# Nanobody substitutions against a Burkholderiaceae RRM domain

The target is an RRM domain-containing protein from Burkholderiaceae.

Target sequence: MKVLVRGLRPGVDAATLRKALKPYAEVRAVELVREGDPNRPWAWVDIAAGALAVWKLVHRLDGRYIAGCHLRWYVPAYRGRTTAPAAA

Starting nanobody, numbered sequentially like the target: QVQLVESGGGLVQPGGSLRLSCVDSRSISGGYVTNWYRQAPGKERELVAALLTARSTLYADSVKGRFTISRDNAKNTVYLQMRDLKPEDTAVYYCNLFDVYRFTLSPWGQGTQVTVSS

Predicted starting complex, target first:
Amino acid sequence: MKVLVRGLRPGVDAATLRKALKPYAEVRAVELVREGDPNRPWAWVDIAAGALAVWKLVHRLDGRYIAGCHLRWYVPAYRGRTTAPAAA
Amino acid sequence: QVQLVESGGGLVQPGGSLRLSCVDSRSISGGYVTNWYRQAPGKERELVAALLTARSTLYADSVKGRFTISRDNAKNTVYLQMRDLKPEDTAVYYCNLFDVYRFTLSPWGQGTQVTVSS
């Protein structure tokens, strides 16, 4: 499942972010994005988990410091939900 | 803030095609994610496609190979080209825009109805 992570400092690369996330989730891929403002990068993270697990993860991690960055999380697949999705 | 306007829906036979449009009055140079969702009666709204970056897209498994998301920057319009339409594609389709820097999602519009029926 693809999730967006914002709040990366310019010096943080994909490998560093992947390593910092490894204790929390199985990460298939990280794509850094520097379009728009290159001093304010974000990343797409592909997490090998179902919707409920991702929802729980994002709600736990949103606003926390990871890899020395204050990270915010957005999940397009949430369909605008404010409640946990059903277990797979 | 700005509400996006969906259009291009209609009644079509199975196997047919439609192109949905989502007009945004803003010029977008980066820092946005554009999404298409759909909602069938009695079902939850689901992600259909997303324009993740200028060159990167995401599709739901149920529409891969049949639907294509694209952007025309000159018209400030995002399209969802739908081909090989099936009855299960019947839904109201919505677009929205996520501002990565402000961390805000655009309000939901009225949507555009797509009906696939023989």

Every structure and every verdict on binding here is computed, not measured.

Trial 1. G31→L/S56→A/V100→Q alters the starting nanobody, the initial baseline. G31 (CDR1) grazes target W42, S56 (CDR2) grazes target E31, and V100 (CDR3) rests against target L4, R6 and W42. The set is predicted to be strongly detrimental to binding and is dropped. Q100 keeps only W42, while L31 and A56 make glancing contacts. A polar amide may suit this largely nonpolar patch poorly, though the substitutions cannot be judged separately.

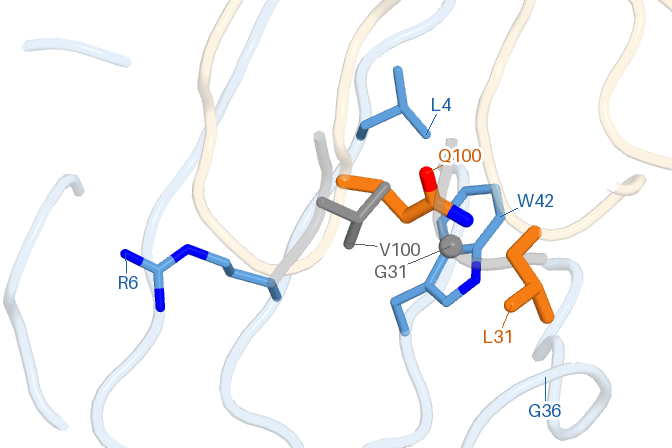
V100→Q and G31→L near target L4, R6, G36 and W42, with old side chains gray, new ones orange and target residues blue. In every panel, a dashed line is a polar contact in that particular model; only those that persist from model to model count as bonds in the text.

Trial 2. S56→G removes the side chain that brushes target E31. In the prediction, this leaves the binder on par with the baseline, which stays. G56 has no lasting contact, suggesting that the serine contributes little.

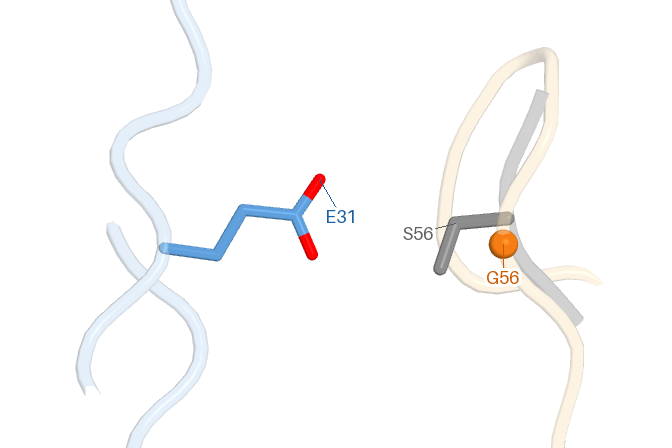
S56→G beside target E31.

Trial 3. L58→E puts an acid in CDR2 where leucine lies against target K2. Predicted affinity decreases, and the substitution is dropped. E58 still lies against the lysine but forms no salt bridge, despite the opposite charges. Elsewhere the binder's S56 gains a hydrogen bond to target E31 and its Y37 loses packing against target P76. These mixed shifts give no clear explanation.

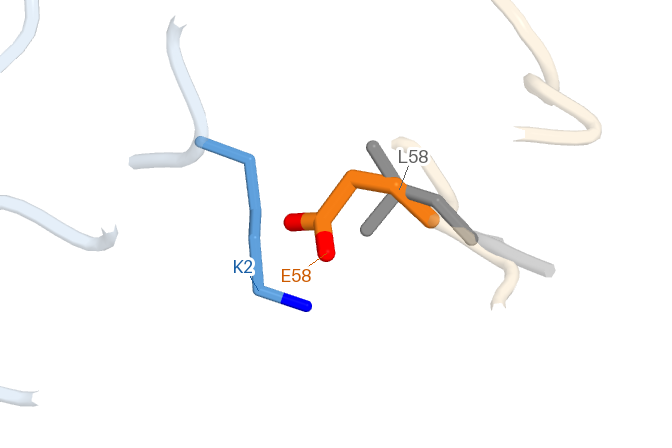
L58→E beside target K2.

Trial 4. N35→A/Y101→F/F103→Y touches CDR1 and CDR3. N35 hydrogen-bonds to target Y74. Y101 lies against target D37, R40 and W42, with hydrogen bonds to R6 and the backbone of E35 and D37. F103 contacts target R6, R72, W73 and Y74. The computed verdict is binding unaffected, and the baseline stays. A35 and F101 lose their predecessors' hydrogen bonds, but F101 keeps the packing. Y103 trades Y74 contact for hydrogen bonds to R72 and the W73 backbone. The rings may matter more than the lost bonds, or gains may offset losses.

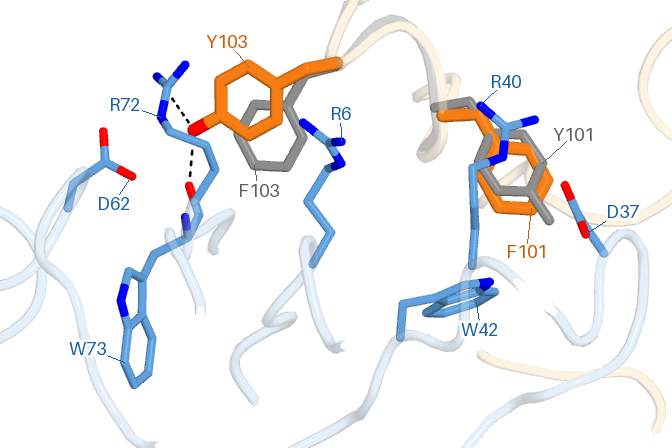
Y101→F and F103→Y among target R6, D37, R40, W42, R72 and W73.

Trial 5. S29→D/A54→I/Y101→L replaces a CDR1 serine with no steady contact, a CDR2 alanine whose backbone hydrogen-bonds to target E35, and the tyrosine against target D37, R40 and W42. Here the substitutions lower predicted binding and are dropped. D29 stays unengaged, I54 only skims E35, and L101 retains just R40. Leucine plausibly covers less of this site than a flat ring, although the lost bond at 54 may also count.

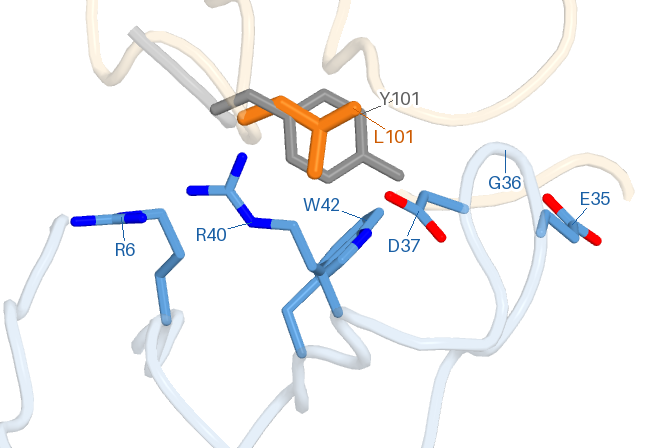
Y101→L near target R6, E35, D37, R40 and W42.

Trial 6. F103→L alters the ring lying against target R6, R72, W73 and Y74. The binder's modelled grip is greatly loosened, and phenylalanine stays. L103 reaches only R6 and Y74, and the binder's N35 and A54 lose their hydrogen bonds, while new ones in CDR2 evidently fail to compensate. Since leucine is also hydrophobic, the site probably needs the breadth of an aromatic face, which suits both arginines and other rings.

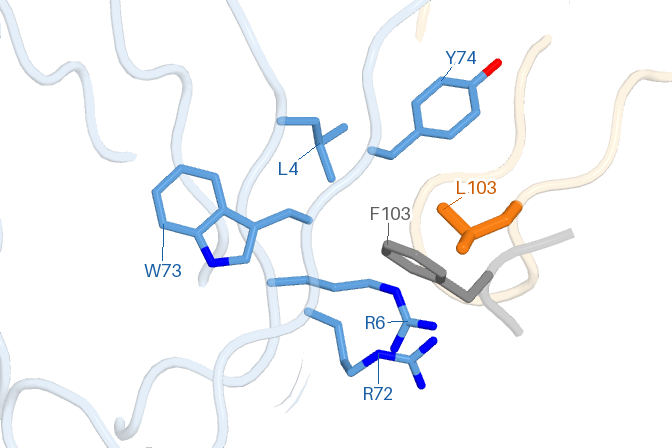
F103→L near target R6, R72, W73 and Y74.

Trial 7. G31→V/S56→T/F98→L changes the residues grazing target W42 and E31, and a CDR3 ring contacting target L4 and Y74. Relative to the baseline, the set is expected to be very harmful to binding and is discarded. V31 brushes G36 and W42, T56 hydrogen-bonds to E31 and meets W44, and L98 keeps only Y74. The binder's L52 and A54 lose their backbone hydrogen bonds. A side chain at 31 may disturb the loops, but this is not isolated.

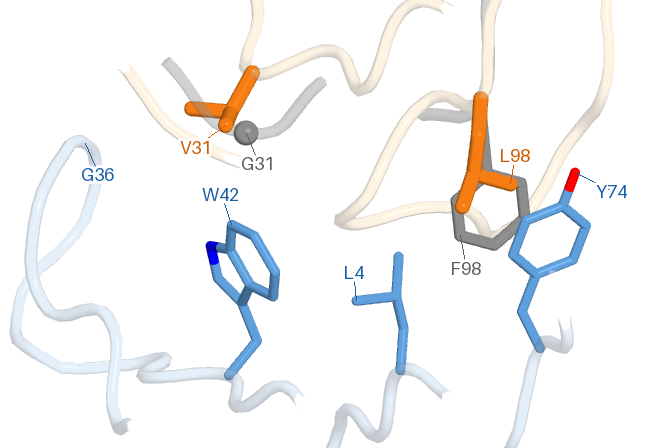
F98→L and G31→V near target L4, G36, W42 and Y74.

Trial 8. G30→L/G31→M/T53→I enlarges the CDR1 glycines skimming target G36 and W42, and a CDR2 threonine resting on target V33. The resulting binder is predicted to be far inferior to the baseline and is dropped. M31 contacts E35, G36 and W42, but L30 finds no partner and I53 leaves V33. The binder's L52 and A54 again lose their backbone bonds, so added bulk may be displacing CDR2.

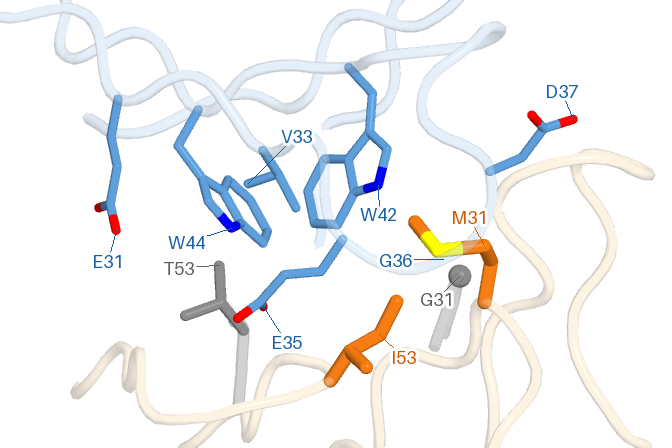
T53→I and G31→M near target V33, E35, G36, W42 and W44.

Trial 9. L52→F/S56→H/V100→D replaces a CDR2 leucine that leans on target W44 and bonds to it through the backbone, the serine near target E31, and the valine against target L4, R6 and W42. Predicted affinity falls sharply, and the baseline stays. The complex cannot be modelled reliably, so the new contacts are unknown. Burying an acid at 100 or crowding W44 are only possible causes.

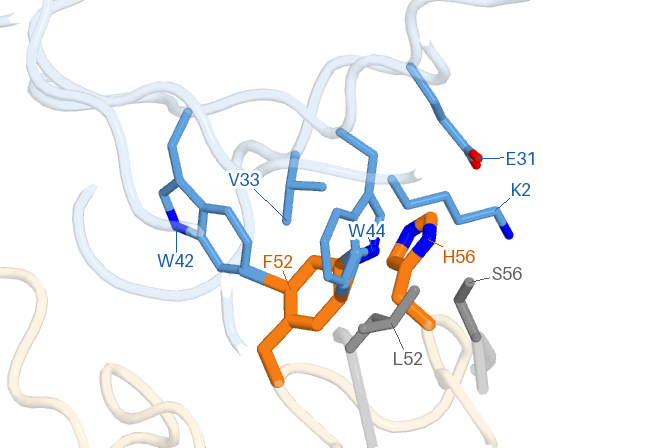
L52→F and S56→H with target K2, E31, V33, W42 and W44.

Trial 10. N96→D adds a charge at the base of CDR3, where asparagine has no steady target contact. The prediction is improved binding, and this design becomes the baseline. D96 sits against target R79 and forms a salt bridge with it, while the binder's S56 gains a hydrogen bond to target E31. Aspartate is nearly the same size as asparagine, so it probably gains the ion pair with little steric cost.

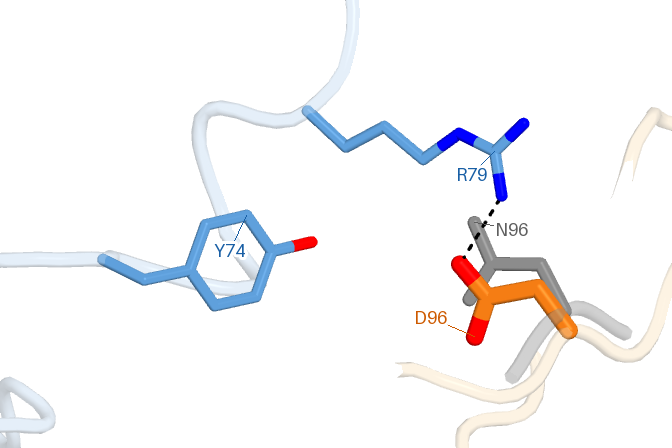
N96→D near target Y74 and R79.

Trial 11. L58→E again replaces the leucine against target K2, now with D96 present. Here it keeps predicted binding steady and is not adopted. E58 maintains the K2 contact, the binder's L52 joins it there, and its T53 hydrogen-bonds to target E31. Set beside trial 3, this suggests that the effect depends on the rest of the binder.

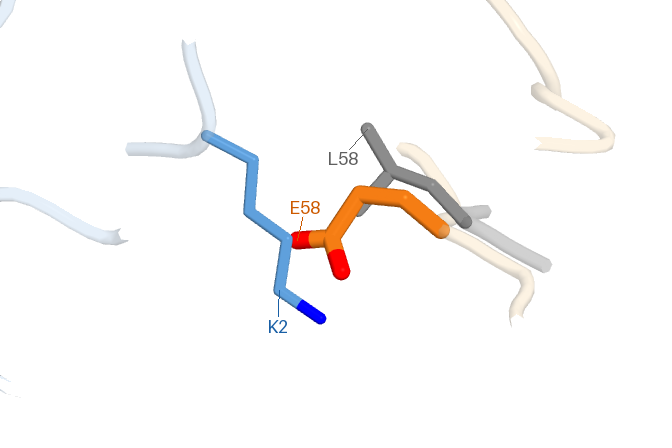
L58→E next to target K2.

Trial 12. S106→R alters a CDR3 residue whose backbone hydrogen-bonds to target R79. The modelled grip is loosened, and serine stays. R106 preserves the bond, so the contacts do not explain the loss. Repulsion between the arginines is a possibility.

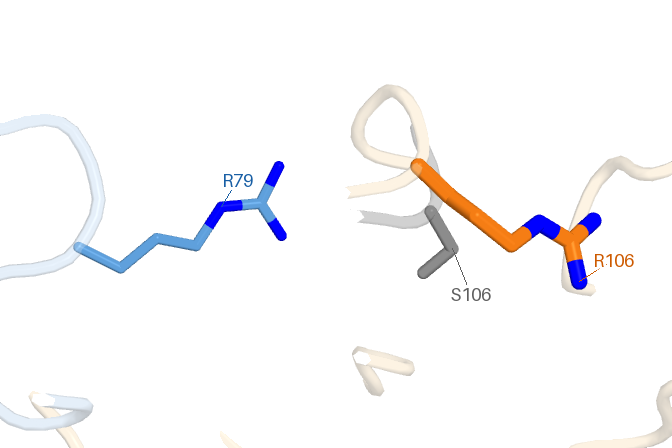
S106→R beside target R79.

Trial 13. F98→M/Y101→S/S106→Q replaces the ring against target L4 and Y74, the ring against target D37 and R40, and the serine bonded to target R79. The set is predicted to be severely detrimental and is dropped. M98 keeps Y74 and Q106 keeps the backbone bond, but S101 has no steady contact, and the binder's F103 loses target R72 and W73. Though not isolated, the result fits a need for a ring at 101.

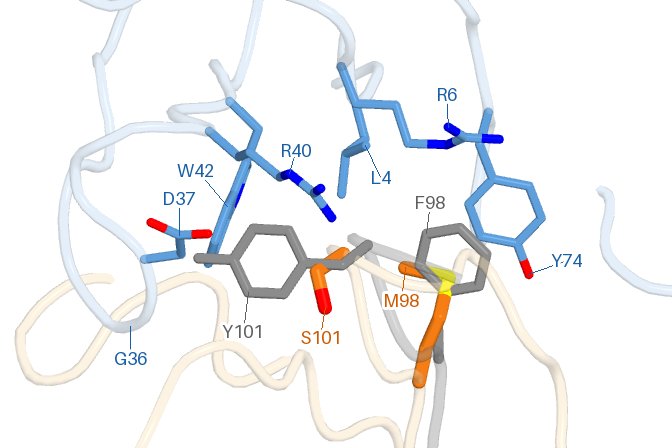
Y101→S and F98→M near target L4, R6, D37, R40, W42 and Y74.

Trial 14. G30→Q/T34→Y/L58→E changes the glycine skimming target G36, a CDR1 threonine without steady contact, and the leucine against target K2. In predicted binding the result is superior to the baseline and replaces it. Q30 lies along E35 and G36, Y34 has no steady partner, and E58 stays against K2. Since L58→E alone was neutral on this baseline, the added reach of Q30 is a plausible contributor, although Y34 could act indirectly.

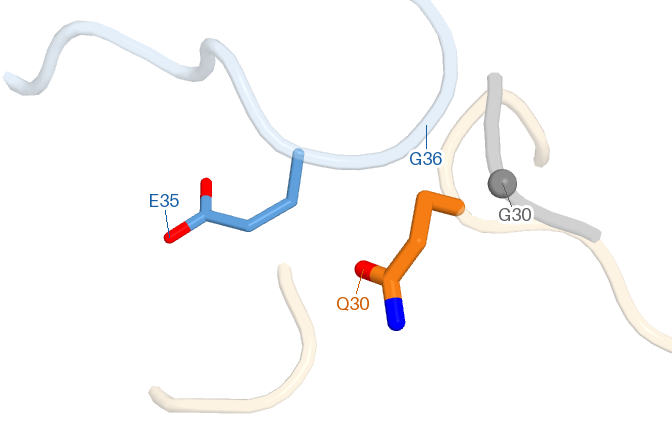
G30→Q beside target E35 and G36.

Trial 15. N35→W enlarges a residue that now only brushes target P76. Predicted affinity drops steeply, and asparagine stays. W35 meets target W44 and P76, but the binder's L47, L52 and T53 lose their contacts with target A77, K2 and E31, respectively. The indole probably wedges the surfaces apart, costing more than it adds.

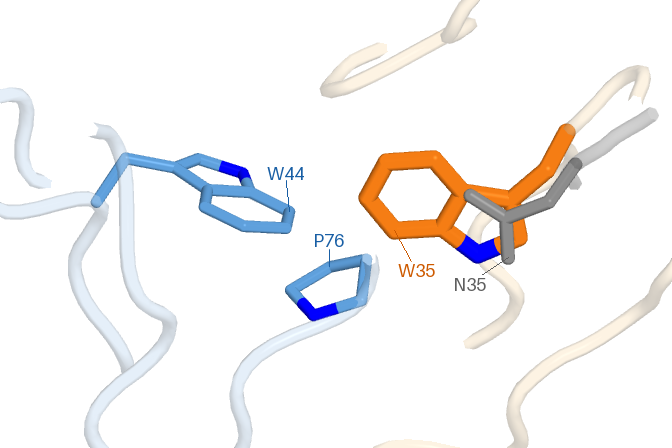
N35→W near target W44 and P76.

Trial 16. Q30→Y/R55→K/F103→I replaces the glutamine along target E35 and G36, a CDR2 arginine salt-bridged to E35, and the ring against target R6, R72 and Y74. The computed verdict is poorer binding, and the set is dropped. Y30 keeps the glutamine's partners, K55 loses the bridge, and I103 retains only R6. The loss agrees with trial 6 on the value of a ring at 103, without isolating it.

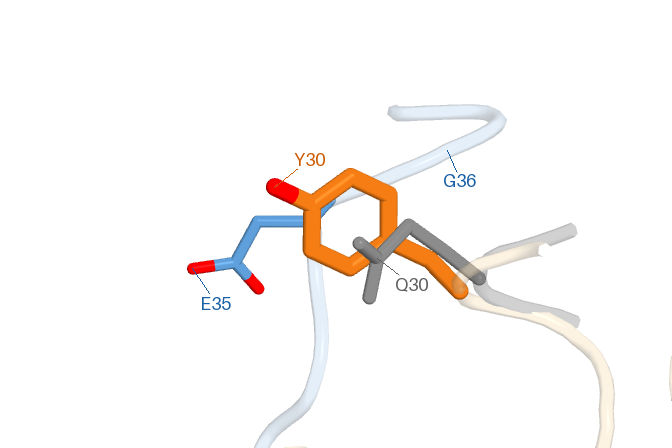
Q30→Y beside target E35 and G36.

Trial 17. S56→G/F98→V/R102→D changes a serine now hydrogen-bonded to target E31, the ring against target L4 and Y74, and a CDR3 arginine with no steady contact. Here the set raises predicted binding and becomes the baseline. G56 loses the bond, V98 keeps only Y74, and D102 grazes target R6. The binder's V33 now reaches L4, and its Q30 bonds to the G36 backbone, while its R55 loses the salt bridge. Reversing the charge near R6 may help, but no substitution earns sole credit. The shared loss of L4 contact at 98 is thus unlikely to explain trials 7 and 13 by itself.

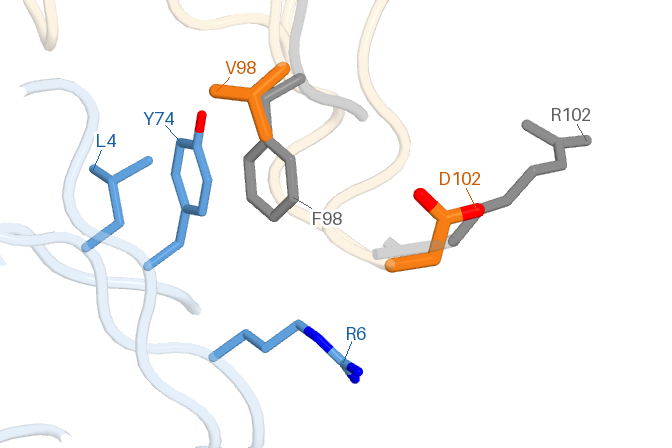
F98→V and R102→D near target L4, R6 and Y74.

Trial 18. G56→D adds an acid where glycine skims target E31 and W44. It is predicted to be neutral for binding, and glycine stays. D56 rests against W44 but brings a like charge near E31, and the binder's T53 loses its hold on that glutamate. The gain and the penalties may cancel.

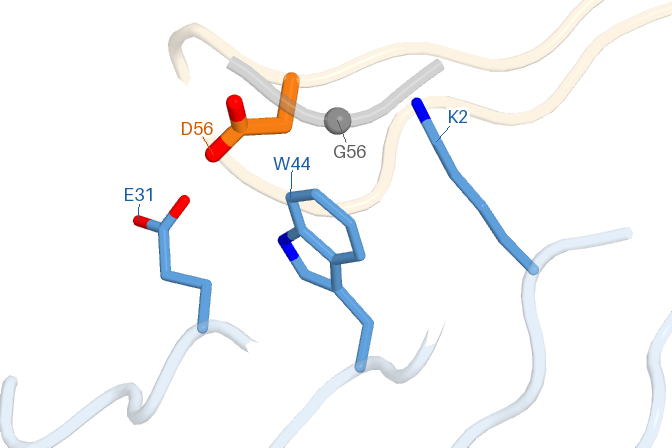
G56→D near target K2, E31 and W44.

The best design is that of trial 17, carrying G30→Q/T34→Y/S56→G/L58→E/N96→D/F98→V/R102→D. Its interface is confidently modelled, and it is predicted to bind far better than the starting nanobody.

Final sequence: QVQLVESGGGLVQPGGSLRLSCVDSRSISQGYVYNWYRQAPGKERELVAALLTARGTEYADSVKGRFTISRDNAKNTVYLQMRDLKPEDTAVYYCDLVDVYDFTLSPWGQGTQVTVSS

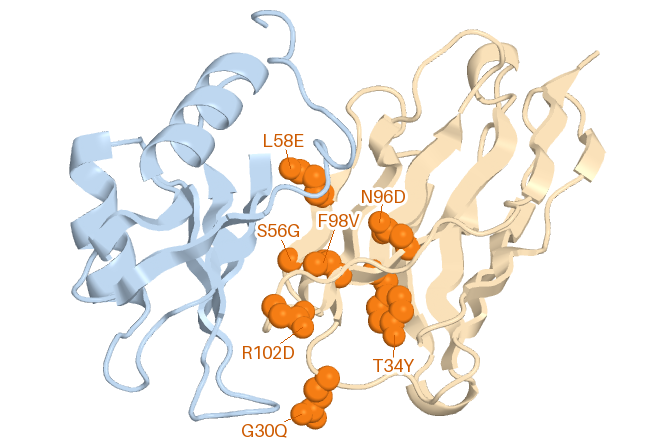
The final complex, with the target pale blue, the binder pale orange and side chains that differ from the start as orange spheres.

The predictions favor a binder that covers the target's exposed strands and neighboring loops with aromatic CDR3 side chains: one at 103 against target R6, R72, W73 and Y74, and one at 101 against target D37, R40 and W42. Phenylalanine and tyrosine both appear acceptable. Valine suits binder position 100, beside target W42, and suffices at 98, beside target Y74. The binder's V33 and L52 supply further nonpolar cover over target L4, W42 and W44, and its Y37 and L47 meet target P76.

Around this core, the predictions favor acids facing arginines. The clearest case is the binder's D96 with target R79, while its E44 pairs with target R81. The binder's Q30 and T53 offer hydrogen bonds to target E35 and E31. Position 56 appears tolerant, and glutamate at 58 depends on context.

Single substitutions argue against leucine at 103, tryptophan at 35 and arginine at 106. Less certainly, because they appear only in combinations, the predictions also disfavor replacing glycine 31, making 100 polar or removing the ring at 101.